# A nanobody against HypA

The target was the hydrogenase maturation factor HypA from Desulfovibrionaceae.

Target sequence: MHEISLMSDIMRIATEELVRHGGRRLTLVRVRYGVLNQIVPDAMRMAFDAFIAGTPHEGAALELKEEPLRLRCRGCGKEREAASREEMFRPCPSCGKFAGFECRAGDGIFLDHLEAE

Starting nanobody, numbered sequentially along the chain: EVQLVESGGGLVQPGGSLRLSCTASGMLYKIDSAGWYRQAPGNQRELAATIARSGLQIYADSVKGRFTISRDKNTVYLQMNSLKPEDTAVYYCHLFNEPDDGPPTDYWGQGTQVTVSS

In silico complex, binder last:
């Protein structure tokens, strides 16, 4: 499952950073992700709870933030919130050119913040 | 033996940009995460950015919004924009592999100097 594999990476990296900095217990993990990444929040929470159960990190909080898709036309520079990924393969609705789009938000998975003691 | 080849460092003025790259020489293998650590004189080596096989990205607070990590096959890139004197450090490429049938292994580059000064 995508969320289980992702949470495995999160917990590996988070615990490595915890040990590097001399901490013993995570208290908060914050993840920001784009709508294009199709993350299921309940699956993420279930995976997180499974990873911390019976460990020193039991009781740690998971914060999840979804970012909407925003596109910038490479031809005219106008930004807009897009309804779907399919808009990236169409001409710009503002200038009509098929210059492509830069994804300004809504595509990417980030470990934003960790807290520990 | 796996060797990491780093490039793209150098001297740049404040506000400038550099793009670091790191390529693993040798056999293809599963890379579970790849990234860059940095060490300024007198400081401990610290994480700058890393990207996991799942696409998870992590950045140090000091570089968020200015640095972008990406990966294409066996090469990891660090795009560094809006560089500040505080970014001056030796940047080390790091690869992590956790094979199904073996111990976790870290691979480190030799380091490339990034200097930001007026």

Every structure and outcome here was predicted, and none rests on a binding measurement.

## The loops along the target's helix

The first variant, Ser33→Asp/Ile58→Met, was far inferior to the starting design by the score. In the binder's CDR1, Ser33 had hydrogen-bonded to the target's Arg12, while Ile58 in CDR2 had rested against the target's Ile13 and Leu111. The variant had no reliable predicted pose, so neither substitution could be singled out.

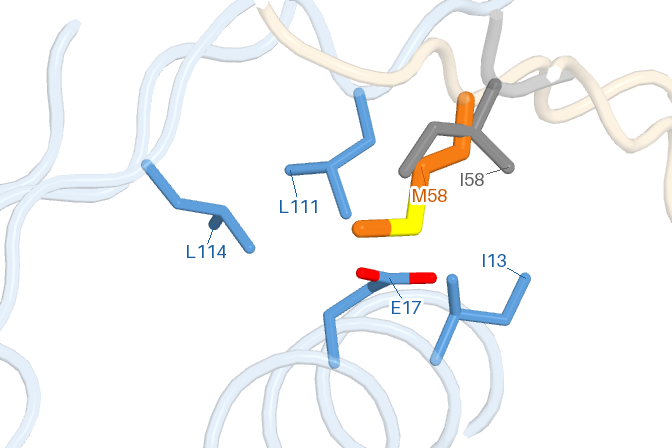
Ile58→Met near the target's Ile13, Glu17 and Leu111, with the old side chain gray, the new one orange and target residues blue. In every panel, a dashed line is a polar contact in that particular model; a bond that most other predictions lack is treated as absent in the text.

Leu56→Thr/Pro99→Ser/Pro103→Ile also scored as far inferior, and its placement was uncertain. The binder's Leu56 had nestled among the target's Leu6, Asp9, Ile10, Ile109, Phe110 and Leu111, a mostly hydrophobic patch that a small, polar threonine would probably fill poorly. Neither CDR3 proline had made lasting contact, though replacing them could have loosened the loop.

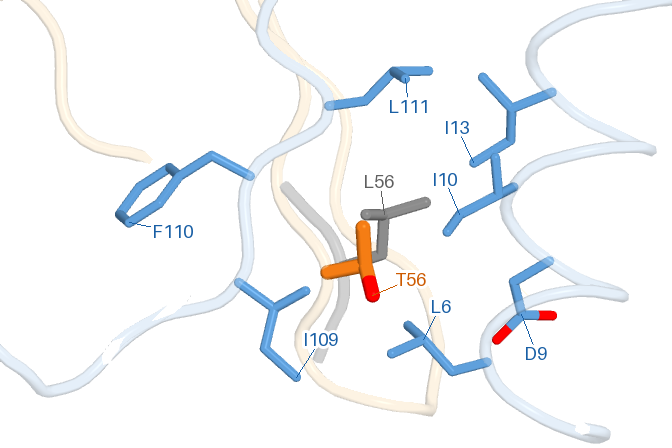
Leu56→Thr, laid onto the earlier design's pose, among the target's Leu6, Ile10, Ile109 and Leu111.

Asp32→Glu/Ala52→Asn/Gln57→Phe proved far inferior too. The binder's Asp32 had made a backbone hydrogen bond to the target's Arg12, and its Ala52 had touched the target's Asp9. Its Gln57 had paired backbone to backbone with the target's strand at Ile109 and Leu111 while leaning on Phe110. Without a dependable pose, the cause stayed open.

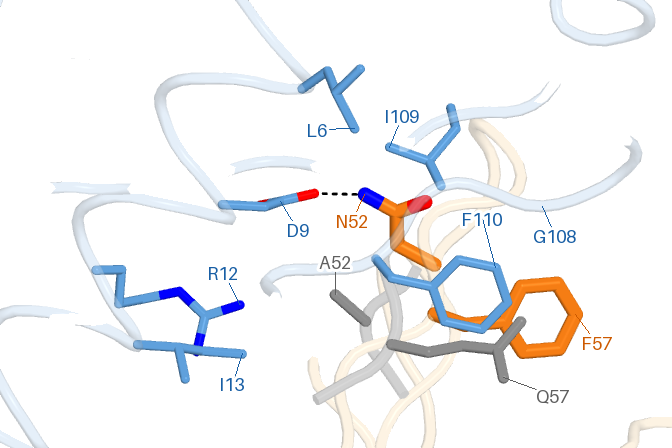
Gln57→Phe/Ala52→Asn with the target's Asp9, Ile109 and Phe110.

With Ala52→Ser/Gln57→Glu/Phe96→Gln, the design was again far inferior by the score. These substitutions placed a charge at the strand pairing and removed the CDR3 ring that had lain against the target's Arg12. No convincing complex emerged to show which mattered, and the starting design remained the incumbent.

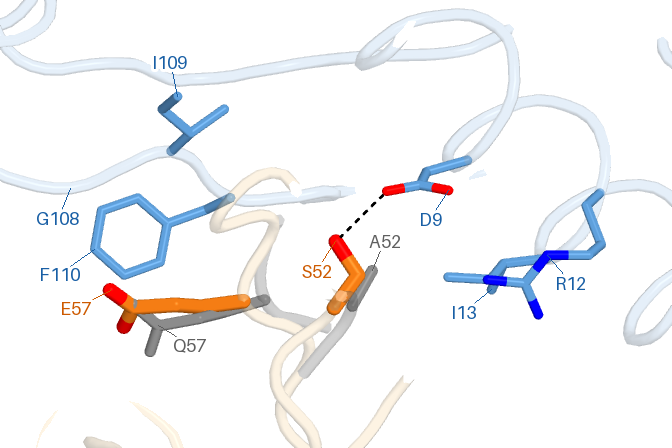
Gln57→Glu/Ala52→Ser with the target's Asp9, Ile109 and Phe110.

Ser54→Lys/Leu56→Ile/Phe96→Thr was inferior by the score. The binder's Lys54 traded serine's hydrogen bonds to the target's Asp9 for a salt bridge, and hydrogen-bonded to the target's Ser5. Ile56 reached the target's Ile13 but left Phe110 and Leu111, and Thr96 lost touch with Arg12. Elsewhere, the binder's Arg53 paired with Asp9 but approached the like-charged Arg12, and its Asp32 and Ala52 lost their contacts. New salt bridges evidently did not guarantee improvement.

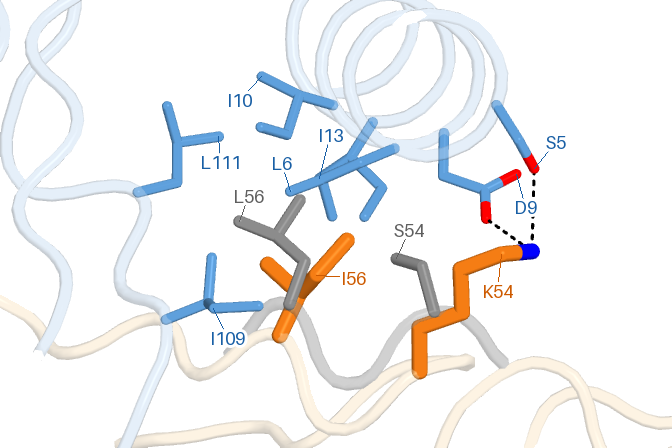
Leu56→Ile/Ser54→Lys with the target's Ser5, Leu6, Asp9, Ile10 and Ile13.

Ser33→Arg, made alone, was superior by the score and became the incumbent. In place of serine's hydrogen bond to the target's Arg12, the long arginine lay across the target's Ile13 and formed a salt bridge with Glu16. The binder's Glu98 also gained a salt bridge to Arg12. These gains apparently outweighed the loss of Asp32's backbone bond, Phe96's packing and a hydrogen bond from the binder's Tyr37 to the target's Arg20.

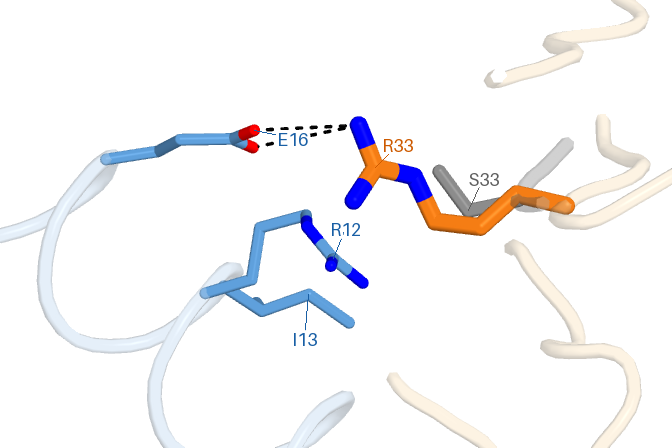
Ser33→Arg beside the target's Arg12, Ile13 and Glu16.

## The strand pairing and its neighbors

Gln57→Trp/Tyr59→Ile/Glu98→Ile was far inferior to the new incumbent. The binder's Trp57 kept the strand pairing and added packing against the target's Ile109, while Ile59 touched the target's Phe110 as tyrosine had. Ile98 gave up the salt bridge to the target's Arg12, which the binder's Phe96 touched again. That lost bridge was the most visible cost, but its share of the decline was unknown.

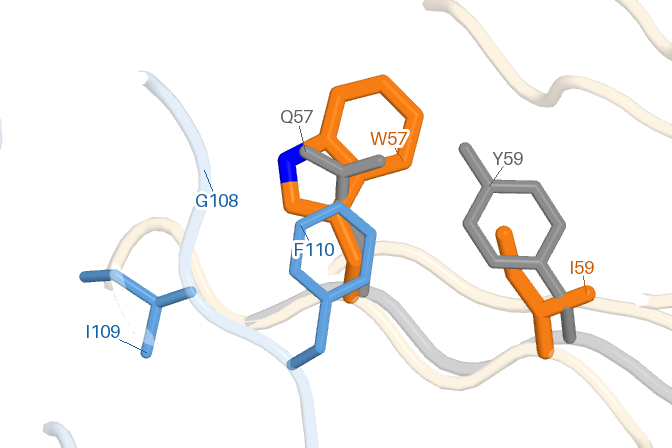
Gln57→Trp/Tyr59→Ile beside the target's Ile109 and Phe110.

On its own, Gln57→Val scored as inferior. Valine retained the backbone bonds to the target's Ile109 and Leu111 and the packing against Phe110, so the contacts did not explain the result. The side chain mattered even at a position bonded through its backbone.

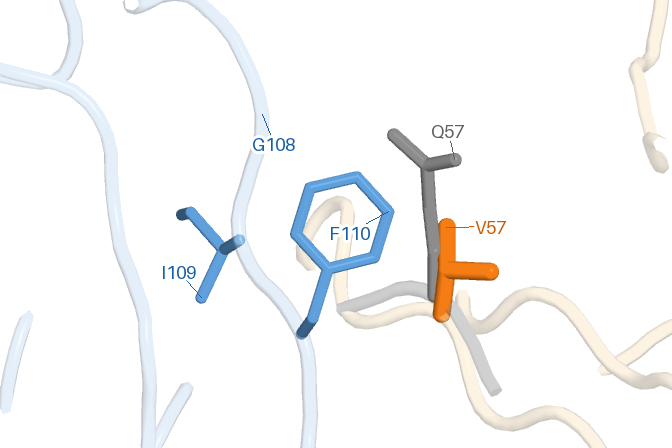
Gln57→Val beside the target's Ile109 and Phe110.

For Leu56→Tyr/Tyr59→Leu, the score marked the design as far inferior, and no pose could be trusted. A tyrosine may have been too bulky for the patch between the target's helix and strand where the binder's Leu56 sat. However, the ring of the binder's Tyr59 was removed from the target's Phe110 at the same time.

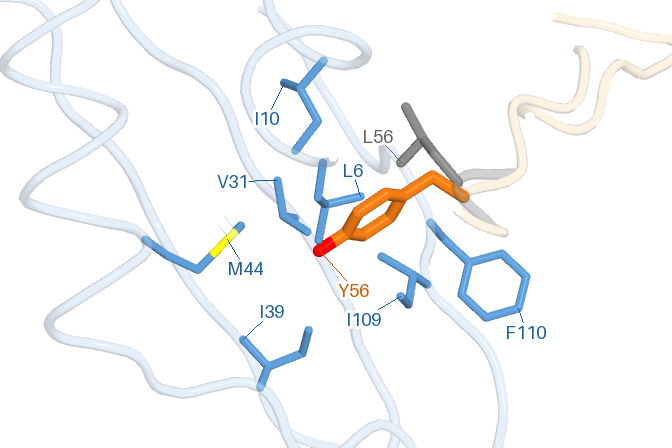
Leu56→Tyr, laid onto the earlier design's pose, near the target's Leu6, Ile10, Ile109 and Phe110.

Arg33→Lys/Gly55→Trp/Gln57→Met likewise came out far inferior, with no settled binding mode. Lysine kept the charge that had suited the target's Glu16, but with shorter reach. The binder's Gly55 had only grazed the target's Ile109, and methionine replaced the glutamine at the strand pairing. Their effects could not be separated, and the Arg33 design stayed in place.

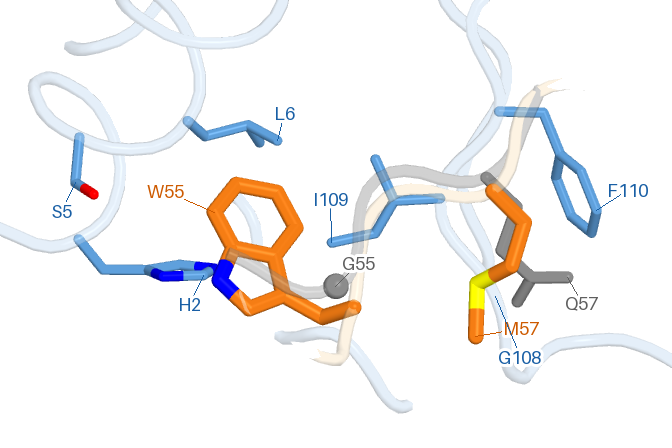
Gln57→Met/Gly55→Trp, laid onto the earlier design's pose, near the target's Leu6, Ile109 and Phe110.

## Side chains around the target's Asp9 and Ile13

Ala52→Ser/Ile58→Phe was superior by the score, and both substitutions were carried forward. The binder's Ser52 kept alanine's contact with the target's Asp9 and added a hydrogen bond, as a small hydroxyl beside a carboxylate readily can. Phe58 still covered the target's Ile13 and Leu111 but also extended to Glu17. Either could have helped, even though the binder's Arg33 now sat near the like-charged target Arg12.

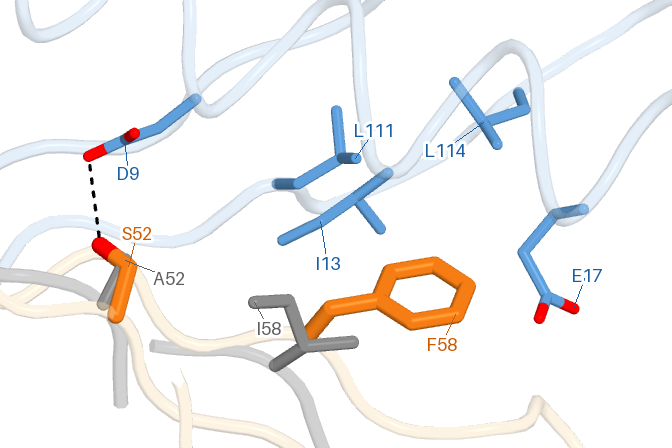
Ile58→Phe/Ala52→Ser with the target's Asp9, Ile13, Glu17 and Leu111.

Leu56→Ile/Phe96→Ile/Glu98→Arg scored as superior in turn and took over as the incumbent. The binder's Ile56 again gained the target's Ile13 at the expense of Phe110 and Leu111. Position 96 went from brushing the target's Arg12 to no steady contact, and Arg98 replaced a salt bridge to Arg12 with packing between like charges.

The binder's Tyr37 regained its bond to the target's Arg20, and its Arg33 no longer crowded Arg12, although its Asp32 neared the like-charged Asp9. These mixed changes did not clearly explain the gain. They did show that the Glu98 salt bridge was dispensable here, and that Ile56, seen earlier in an inferior variant, could belong to a superior one.

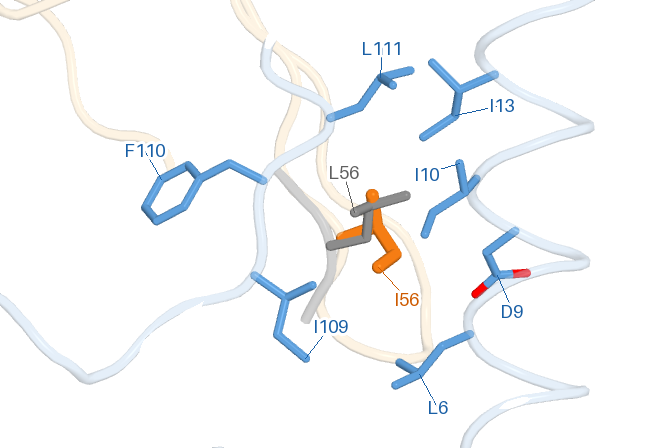
Leu56→Ile among the target's Leu6, Asp9, Ile10, Ile13 and Ile109.

The single substitution Ile56→Thr gave an inferior design. Threonine still touched the target's Ile10, Ile13 and Ile109 but no longer reached Leu6 or Asp9. Both residues are β-branched, so the comparison suggested that this patch rewarded isoleucine's extra length and hydrophobicity.

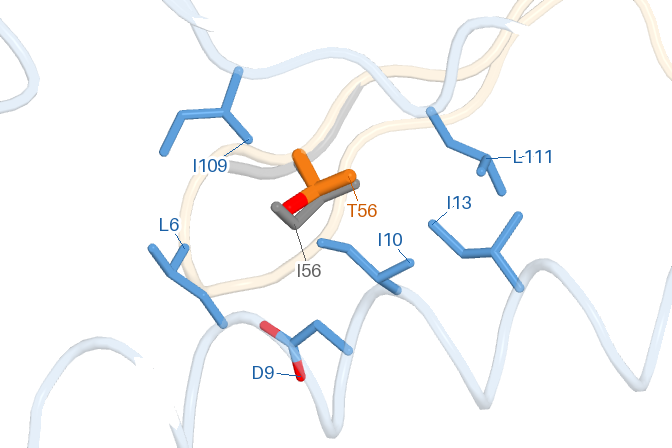
Ile56→Thr among the target's Leu6, Asp9, Ile10, Ile13 and Ile109.

## The CDR2 turn and its flanks

By the score, Gly55→Trp alone was inferior to the incumbent. Like the glycine, tryptophan scarcely met the target's Ile109, so its bulk added no useful contact. The binder's turn may have needed glycine's backbone freedom, though the contacts could not confirm this.

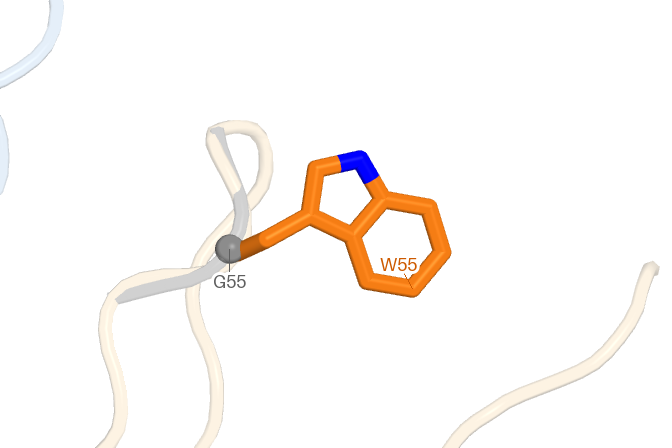
Gly55→Trp, with no target residue close enough to be drawn.

Asp32→Gln/Ser54→Gln/Gln57→Asn also proved inferior. The binder's Gln32 escaped the like charge of the target's Asp9 but forfeited the incumbent's salt bridge to Arg12. Gln54 touched the target's Ser5 and Asp9 and kept the backbone bond to Asp9, but lost serine's side-chain bond. Asn57 preserved the strand pairing and added a hydrogen bond to the target's Ile109 backbone. The losses along the helix plausibly outweighed that addition.

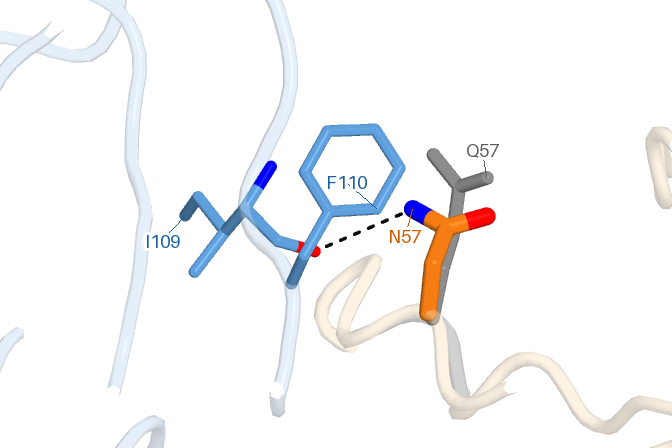
Gln57→Asn beside the target's Ile109 and Phe110.

Arg53→Leu left the score about level, and the incumbent was kept. Both binder side chains hardly touched the target's Asp9, which probably explained why removing the charge mattered so little.

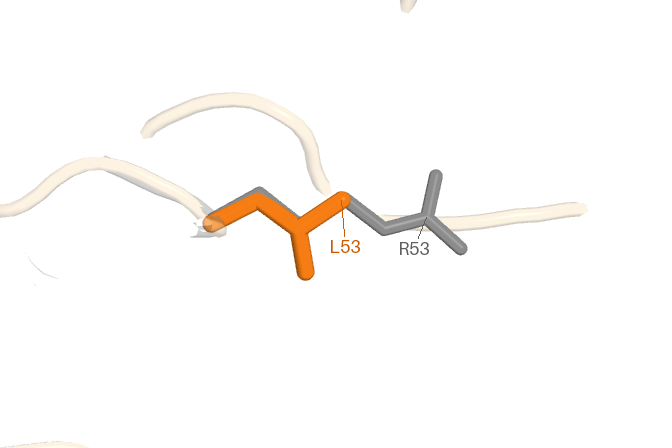
Arg53→Leu, with no target residue close enough to be drawn.

## The whole interface

The best design carried Ser33→Arg/Ala52→Ser/Leu56→Ile/Ile58→Phe/Phe96→Ile/Glu98→Arg. It was far superior to the start by the score, and its interface was predicted with confidence.

Final sequence: EVQLVESGGGLVQPGGSLRLSCTASGMLYKIDRAGWYRQAPGNQRELAATISRSGIQFYADSVKGRFTISRDKNTVYLQMNSLKPEDTAVYYCHLINRPDDGPPTDYWGQGTQVTVSS

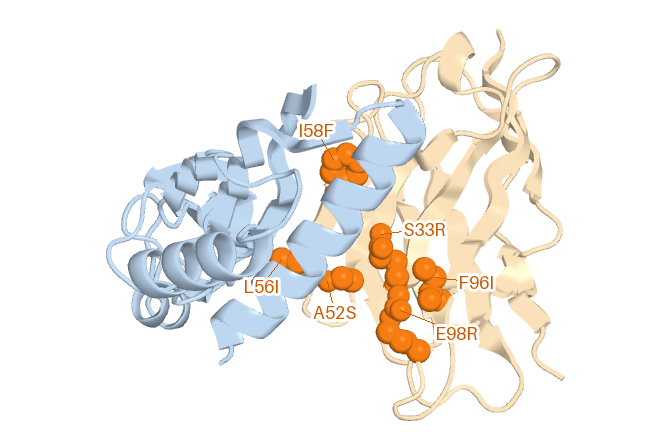
The final complex, with the target pale blue, the binder pale orange and side chains that differ from the start as orange spheres.

## What HypA wants from a binder

The predictions favored a CDR2 that spanned the target's helix and strand. At its center, they favored a medium-sized aliphatic residue, isoleucine or leucine, at binder position 56, against the target's Leu6, Ile10 and Ile109. The binder's Gln57 paired with the strand, flanked by Phe58 over the target's Ile13 and Leu111 and by Tyr59 on the target's Phe110.

Along the helix, the clearest preference was for arginine at binder position 33, reaching the target's Glu16. The best design also offered small hydroxyls at 52 and 54 to the target's Asp9, and an aspartate at 32 to its Arg12. Framework residues Tyr37 and Lys64 hydrogen-bonded to the target's Arg20 and Asp112 backbone, respectively. Support for Ser52, Phe58, Ile96 and Arg98 came only from combined substitutions.

The predictions disfavored threonine at binder position 56, tryptophan at 55 and valine at 57. Every other replacement of Gln57, longer side chains at 54 and tyrosine at 56 also appeared only in inferior variants, though always with other substitutions, so those warnings were less certain.